The target is the phage tail assembly chaperone (TAC) from Clostridium: MNIGKVQEYKIEIGEEILTFRFDFEALCKFEDKYDNSLEIVNEYLQQKKQYSNLIKILSCCCVEKDLTEEELKKAISLDFPTIKLLDVIGYQMLVGSLDLDKKDENKKETKSKKN

The starting binder is a nanobody, numbered sequentially along its chain: DVQLVESGGGLVQAGGSLRVSCAASGRTSSLSAMGWFRQAPGKEREFVAAISLRFGVAYYADSVKGRFTISRDSAKNTVYLQMNSLKPEDTAVYYCAASKFYVYFDNNAYFAKSYWGQGTQVTVSS

The site combines a largely hydrophobic helical face of the target (P81, T82, L85, L86, I89) with strands and loops running from Q7 to I17, which carry the acidic E12, E15 and E16. The binder's CDR3 spans the helical face and the neighbouring strand, while CDR2 meets the acidic stretch. All structures, and all judgements of whether binding rises, falls or holds, are computed rather than measured.

## Step 1: F105N

Under F105N, the interface is predicted to become stronger. In CDR3, the phenylalanine rests against target Q7, Y9 and I89. Asparagine keeps the Y9 contact and hydrogen-bonds to Q7 and the E8 backbone, suggesting that this edge rewards polar groups. The pose shifts, bringing binder Y110 onto target I89 and binder K113 into a salt bridge with target D79. This variant becomes the parent sequence.

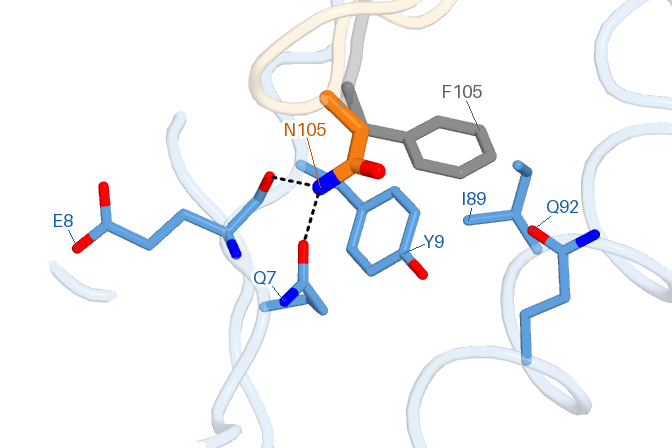
F105N beside target Q7, E8, Y9 and I89, with the old side chain gray, the new one orange and target residues blue. Dashes in these pictures mark polar contacts in a single prediction; the description keeps to bonds found in a majority of the models.

## Step 2: F101Y/Y102A/D106N

Applied to the parent sequence, F101Y/Y102A/D106N in CDR3 is roughly binding-neutral in the model. Y101 trades target L85 for a hydrogen bond to the E12 backbone, A102 gives up the tyrosine's bond to E12, and position 106 remains peripheral. In a shifted pose, binder R54 gains a salt bridge to E12 while binder K113 loses its own to D79. Gains may offset losses, and the parent stands.

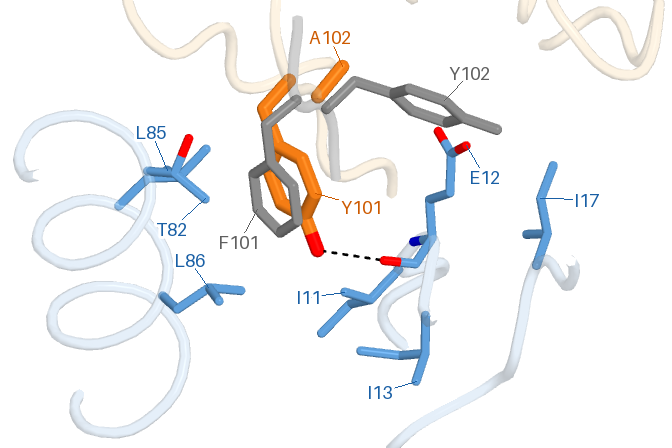
F101Y and Y102A near target I11, E12, T82, L85 and L86.

## Step 3: F55Y/K113F

Relative to the parent sequence, F55Y/K113F weakens the predicted association. In CDR2, F55 lies across target E12, E15, E16 and I17, but tyrosine retains only I17. In CDR3, F113 cannot form the salt bridge to target D79. The pose also moves, so neither substitution can be blamed alone, and both are dropped.

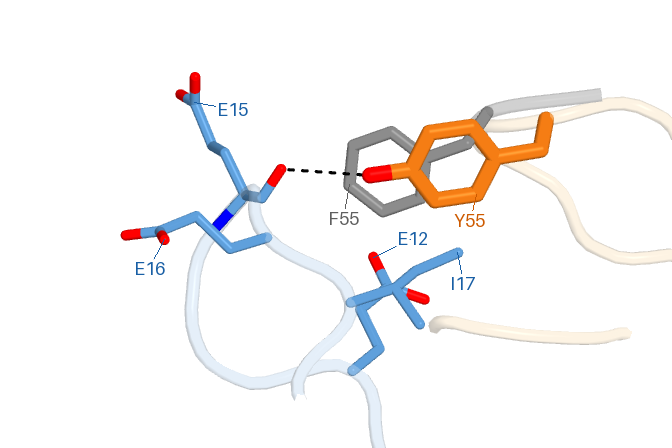
F55Y with target E12, E15, E16 and I17.

## Step 4: Y110E/K113R

Incorporating Y110E/K113R is expected to reduce affinity sharply. R113 preserves the salt bridge to target D79, whereas E110 keeps target L85 but loses I89, and binder N105 loses its bond to target Q7. A carboxylate beside a hydrophobic helix is a plausible, though unisolated, cause. The parent is retained.

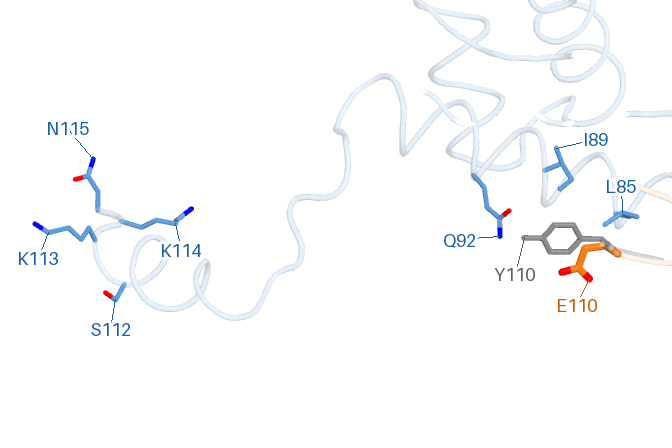
Y110E near target L85, I89 and Q92.

## Step 5: F55H/K113Y

Under F55H/K113Y, the modelled interface becomes much weaker. H55 adds hydrogen bonds to target E12 and the E15 backbone, but Y113 loses the lysine's hold on D79 and P81. As the pose shifts, binder F101 leaves target I11 and L86, a hydrophobic loss that may outweigh the new bonds. The pair is discarded.

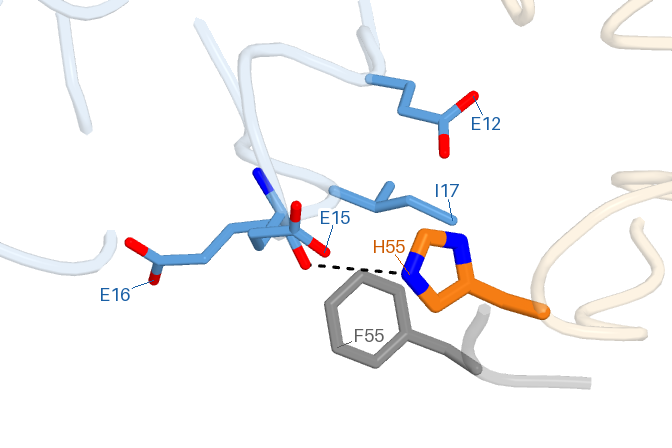
F55H with target E12, E15, E16 and I17.

## Step 6: F55H/N107G

Applied to the parent sequence, F55H/N107G is predicted to favor binding. Histidine stays against target E16 and I17 and hydrogen-bonds to the E15 backbone, which phenylalanine cannot do. CDR3 position 107 has no stable target contact before or after, though glycine could alter the loop, so the credit cannot be divided. The contrast with step 5 casts suspicion on K113Y. Both new substitutions are carried forward.

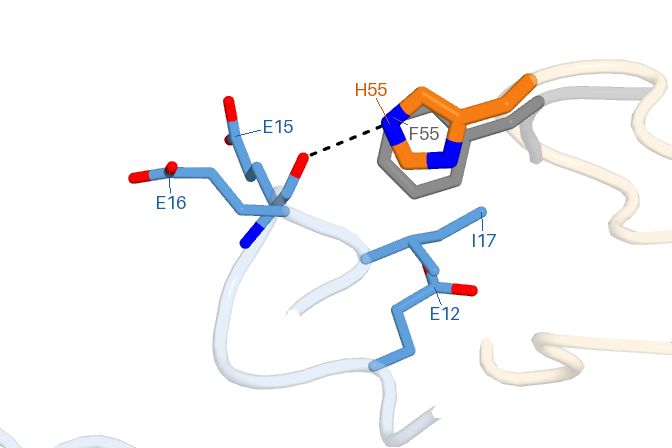
F55H alongside target E12, E15, E16 and I17.

## Step 7: F111N

Relative to the parent sequence, F111N greatly weakens the computed association, and the complex can no longer be modelled reliably. Binder F111 has no persistent contact with the target, so contacts do not explain this. Its ring may support the shape of CDR3, and it is kept.

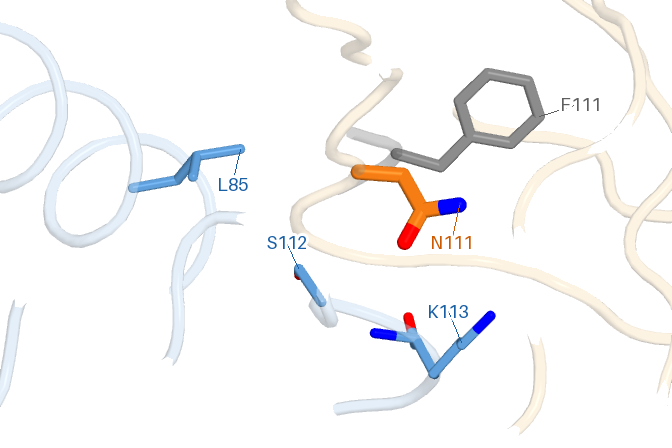
F111N with target L85, S112 and K113.

## Step 8: F101L

Incorporating F101L is predicted to reduce affinity. Phenylalanine bridges target I11 on the strand and T82, L85 and L86 on the helix, while leucine reaches only T82 and L85. Hydrophobicity alone appears insufficient without the ring's reach, and F101 stays.

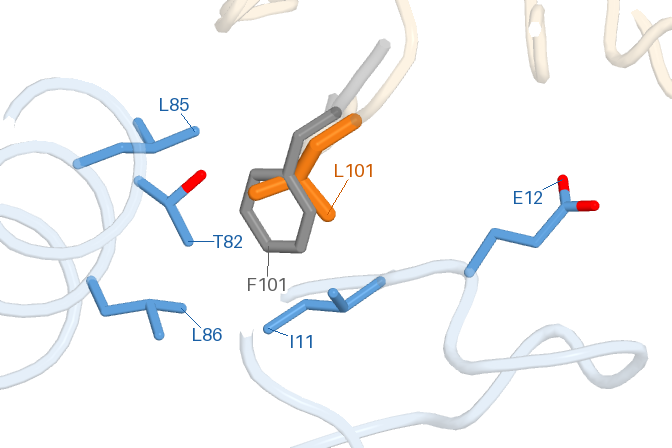
F101L among target I11, T82, L85 and L86.

## Step 9: H55V/A58P/F111Y

Under H55V/A58P/F111Y, the interface is expected to become far weaker, although no trustworthy pose emerges to show why. Valine cannot make histidine's hydrogen bond to target E15. Binder A58 in CDR2 and F111 have no lasting target contacts, but replacing them could distort the loops. None is adopted.

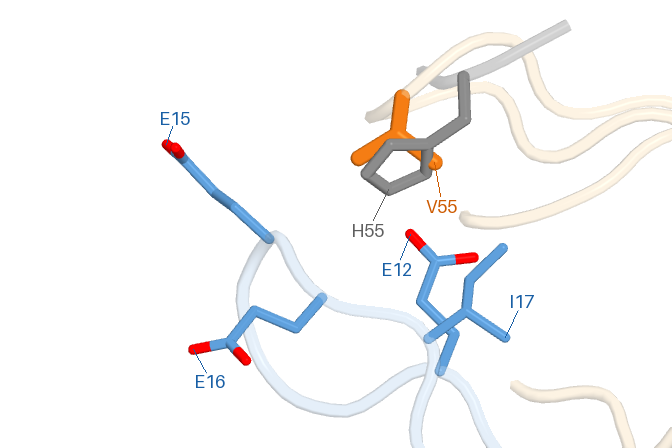
H55V with target E12, E15, E16 and I17.

## Step 10: S52T/R54P/Y102S

Applied to the parent sequence, S52T/R54P/Y102S disfavors binding in the model. S102 replaces the tyrosine's packing with further hydrogen bonding to target E12, and T52 settles against I17. However, P54 forfeits the salt bridge to E15, and binder H55 and V57 leave I17. The loosened CDR2 probably costs more than the new contacts return, and the parent stands.

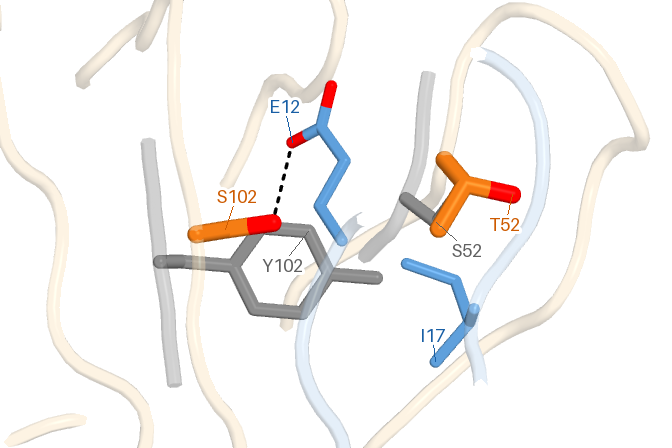
Y102S and S52T beside target E12 and I17.

## Step 11: S52N/H55F

Relative to the parent sequence, S52N/H55F weakens the predicted association. N52 hydrogen-bonds to target E12, which serine only grazes, but binder Y102 loses its own bond there. Restoring F55 removes the bond to the target's E15 backbone, and binder R54 loses its salt bridge. Releasing E15 may again be costly. The pair is dropped.

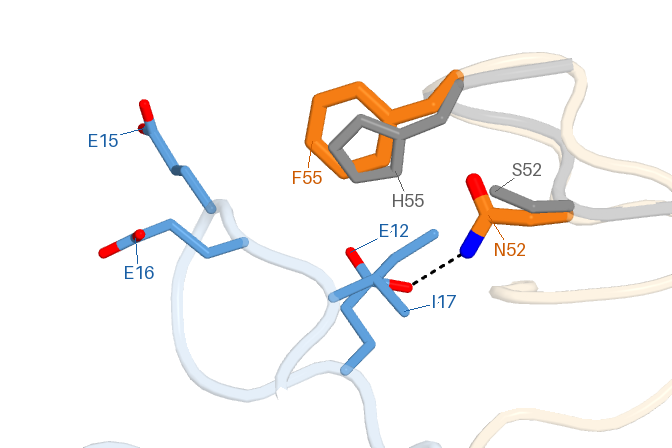
H55F and S52N near target E12, E15, E16 and I17.

## Step 12: Y102W/K113N

Incorporating Y102W/K113N is expected to leave affinity about the same. W102 preserves the hydrogen bond to target E12 and also reaches I17, while N113 replaces the salt bridge to D79 with a hydrogen bond. Both positions seem to tolerate a different donor, but the parent is unchanged.

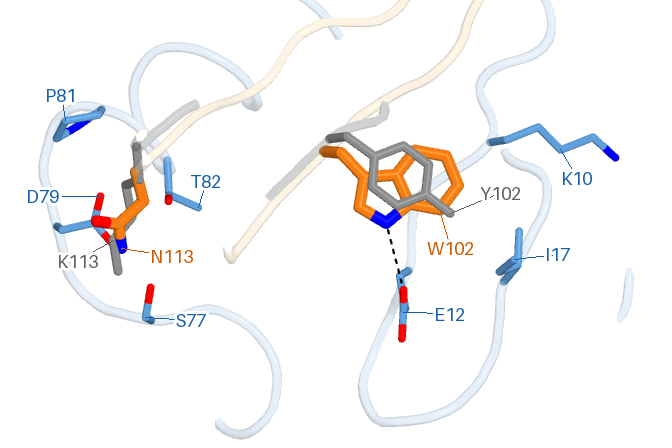
Y102W and K113N with target E12, I17 and D79.

## Step 13: Y110G

Under Y110G, the predicted interface becomes weaker. Tyrosine covers target L85, which glycine scarcely reaches. The position apparently needs a side chain against the helix, and Y110 remains.

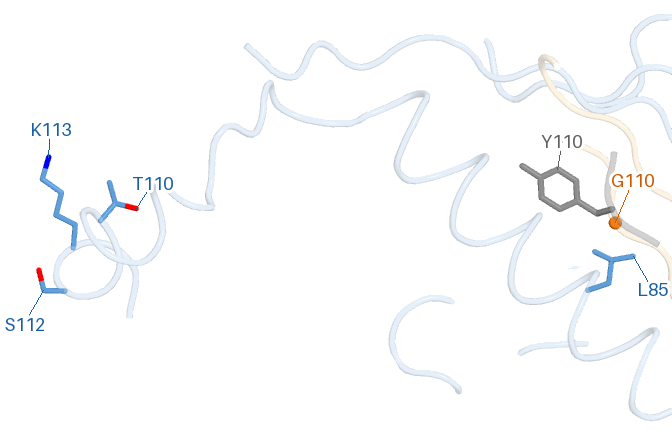
Y110G beside target L85.

## Step 14: S32T/Y102H/N105R

Applied to the parent sequence, S32T/Y102H/N105R strongly disfavors binding in the model. T32 in CDR1 only brushes target E12, as serine does, and H102 keeps tyrosine's contacts with it. R105 touches target Q7 and Y9 but loses asparagine's hydrogen bonds, making it the likeliest cause. All are discarded.

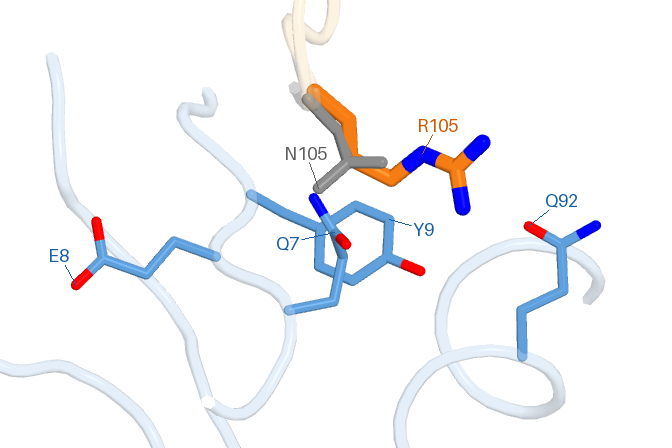
N105R with target Q7, E8 and Y9.

## Step 15: S32K/Y110R/K113N

Relative to the parent sequence, S32K/Y110R/K113N strengthens the predicted association. The longer K32 lies against target E12 and hydrogen-bonds to the G14 backbone. R110 keeps target L85, adds I89 and hydrogen-bonds to Q92, so its aliphatic stem seems to serve the helix while its tip finds a polar partner. N113 again holds D79 by a hydrogen bond. Their separate contributions are unknown, and all three enter the parent sequence.

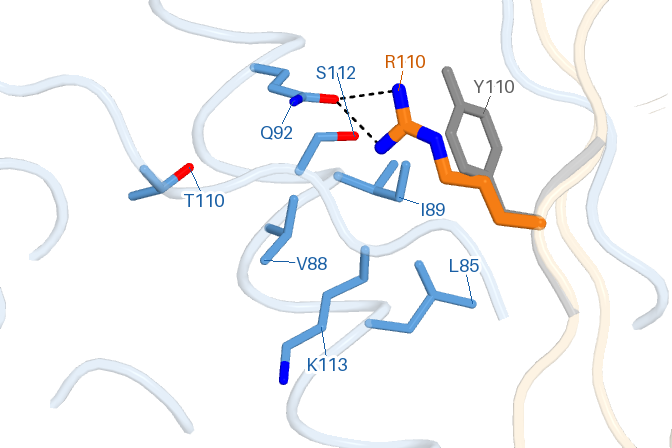
Y110R near target L85, V88, I89 and Q92.

## Step 16: N105I

Incorporating N105I is predicted to reduce affinity. Isoleucine touches target Q7 and Y9 but cannot hydrogen-bond to Q7 or the E8 backbone, and binder R110 loses its bond to target Q92. As with phenylalanine and arginine, contact without these bonds appears inferior, so N105 stays.

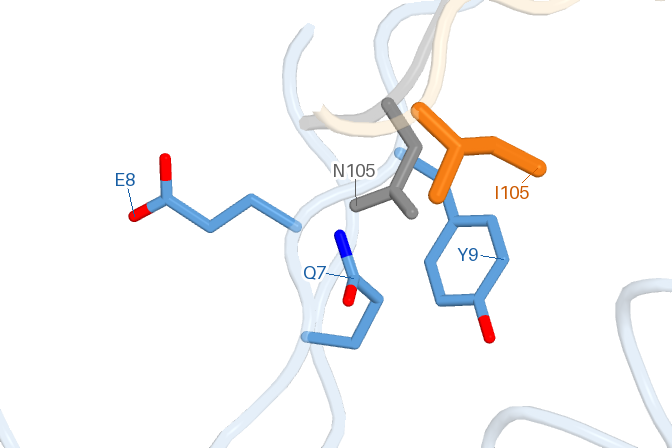
N105I beside target Q7, E8 and Y9.

## The resulting design

The best design, from step 15, carries S32K/F55H/F105N/N107G/Y110R/K113N: DVQLVESGGGLVQAGGSLRVSCAASGRTSSLKAMGWFRQAPGKEREFVAAISLRHGVAYYADSVKGRFTISRDSAKNTVYLQMNSLKPEDTAVYYCAASKFYVYNDGNARFANSYWGQGTQVTVSS

It is predicted to bind far better than the starting nanobody, with a confidently modelled interface that also includes a salt bridge from framework E44 to target K114.

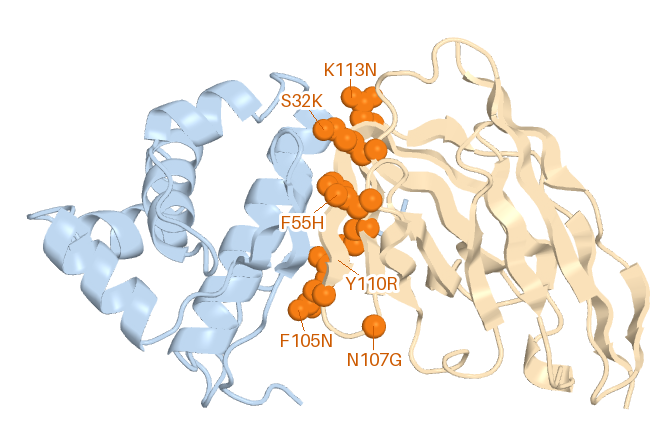
The final complex, with the target pale blue, the binder pale orange and side chains that differ from the start as orange spheres.

The predictions favor a hydrophobic centre with a hydrogen-bonding rim. An aromatic ring at binder position 101 spans target I11 and the helix, alongside binder V103 and the backbone pairing of binder Y104 with target K10, neither of which was varied. Binder position 110 suits a long side chain that covers target L85, and position 105 prefers asparagine facing target Q7 and E8. Toward the target's acidic stretch, the favored binder residues are K32, R54, H55 and a donor at 102, while lysine or asparagine at 113 serves target D79, though all of these were varied only in combination.

The predictions argue against leucine at binder position 101, hydrophobic residues at 105, glycine at 110 and replacing F111, despite its lack of stable target contact. More tentatively, they disfavor glutamate at 110, arginine at 105, aromatic rings at 113 and CDR2 changes that release target E15.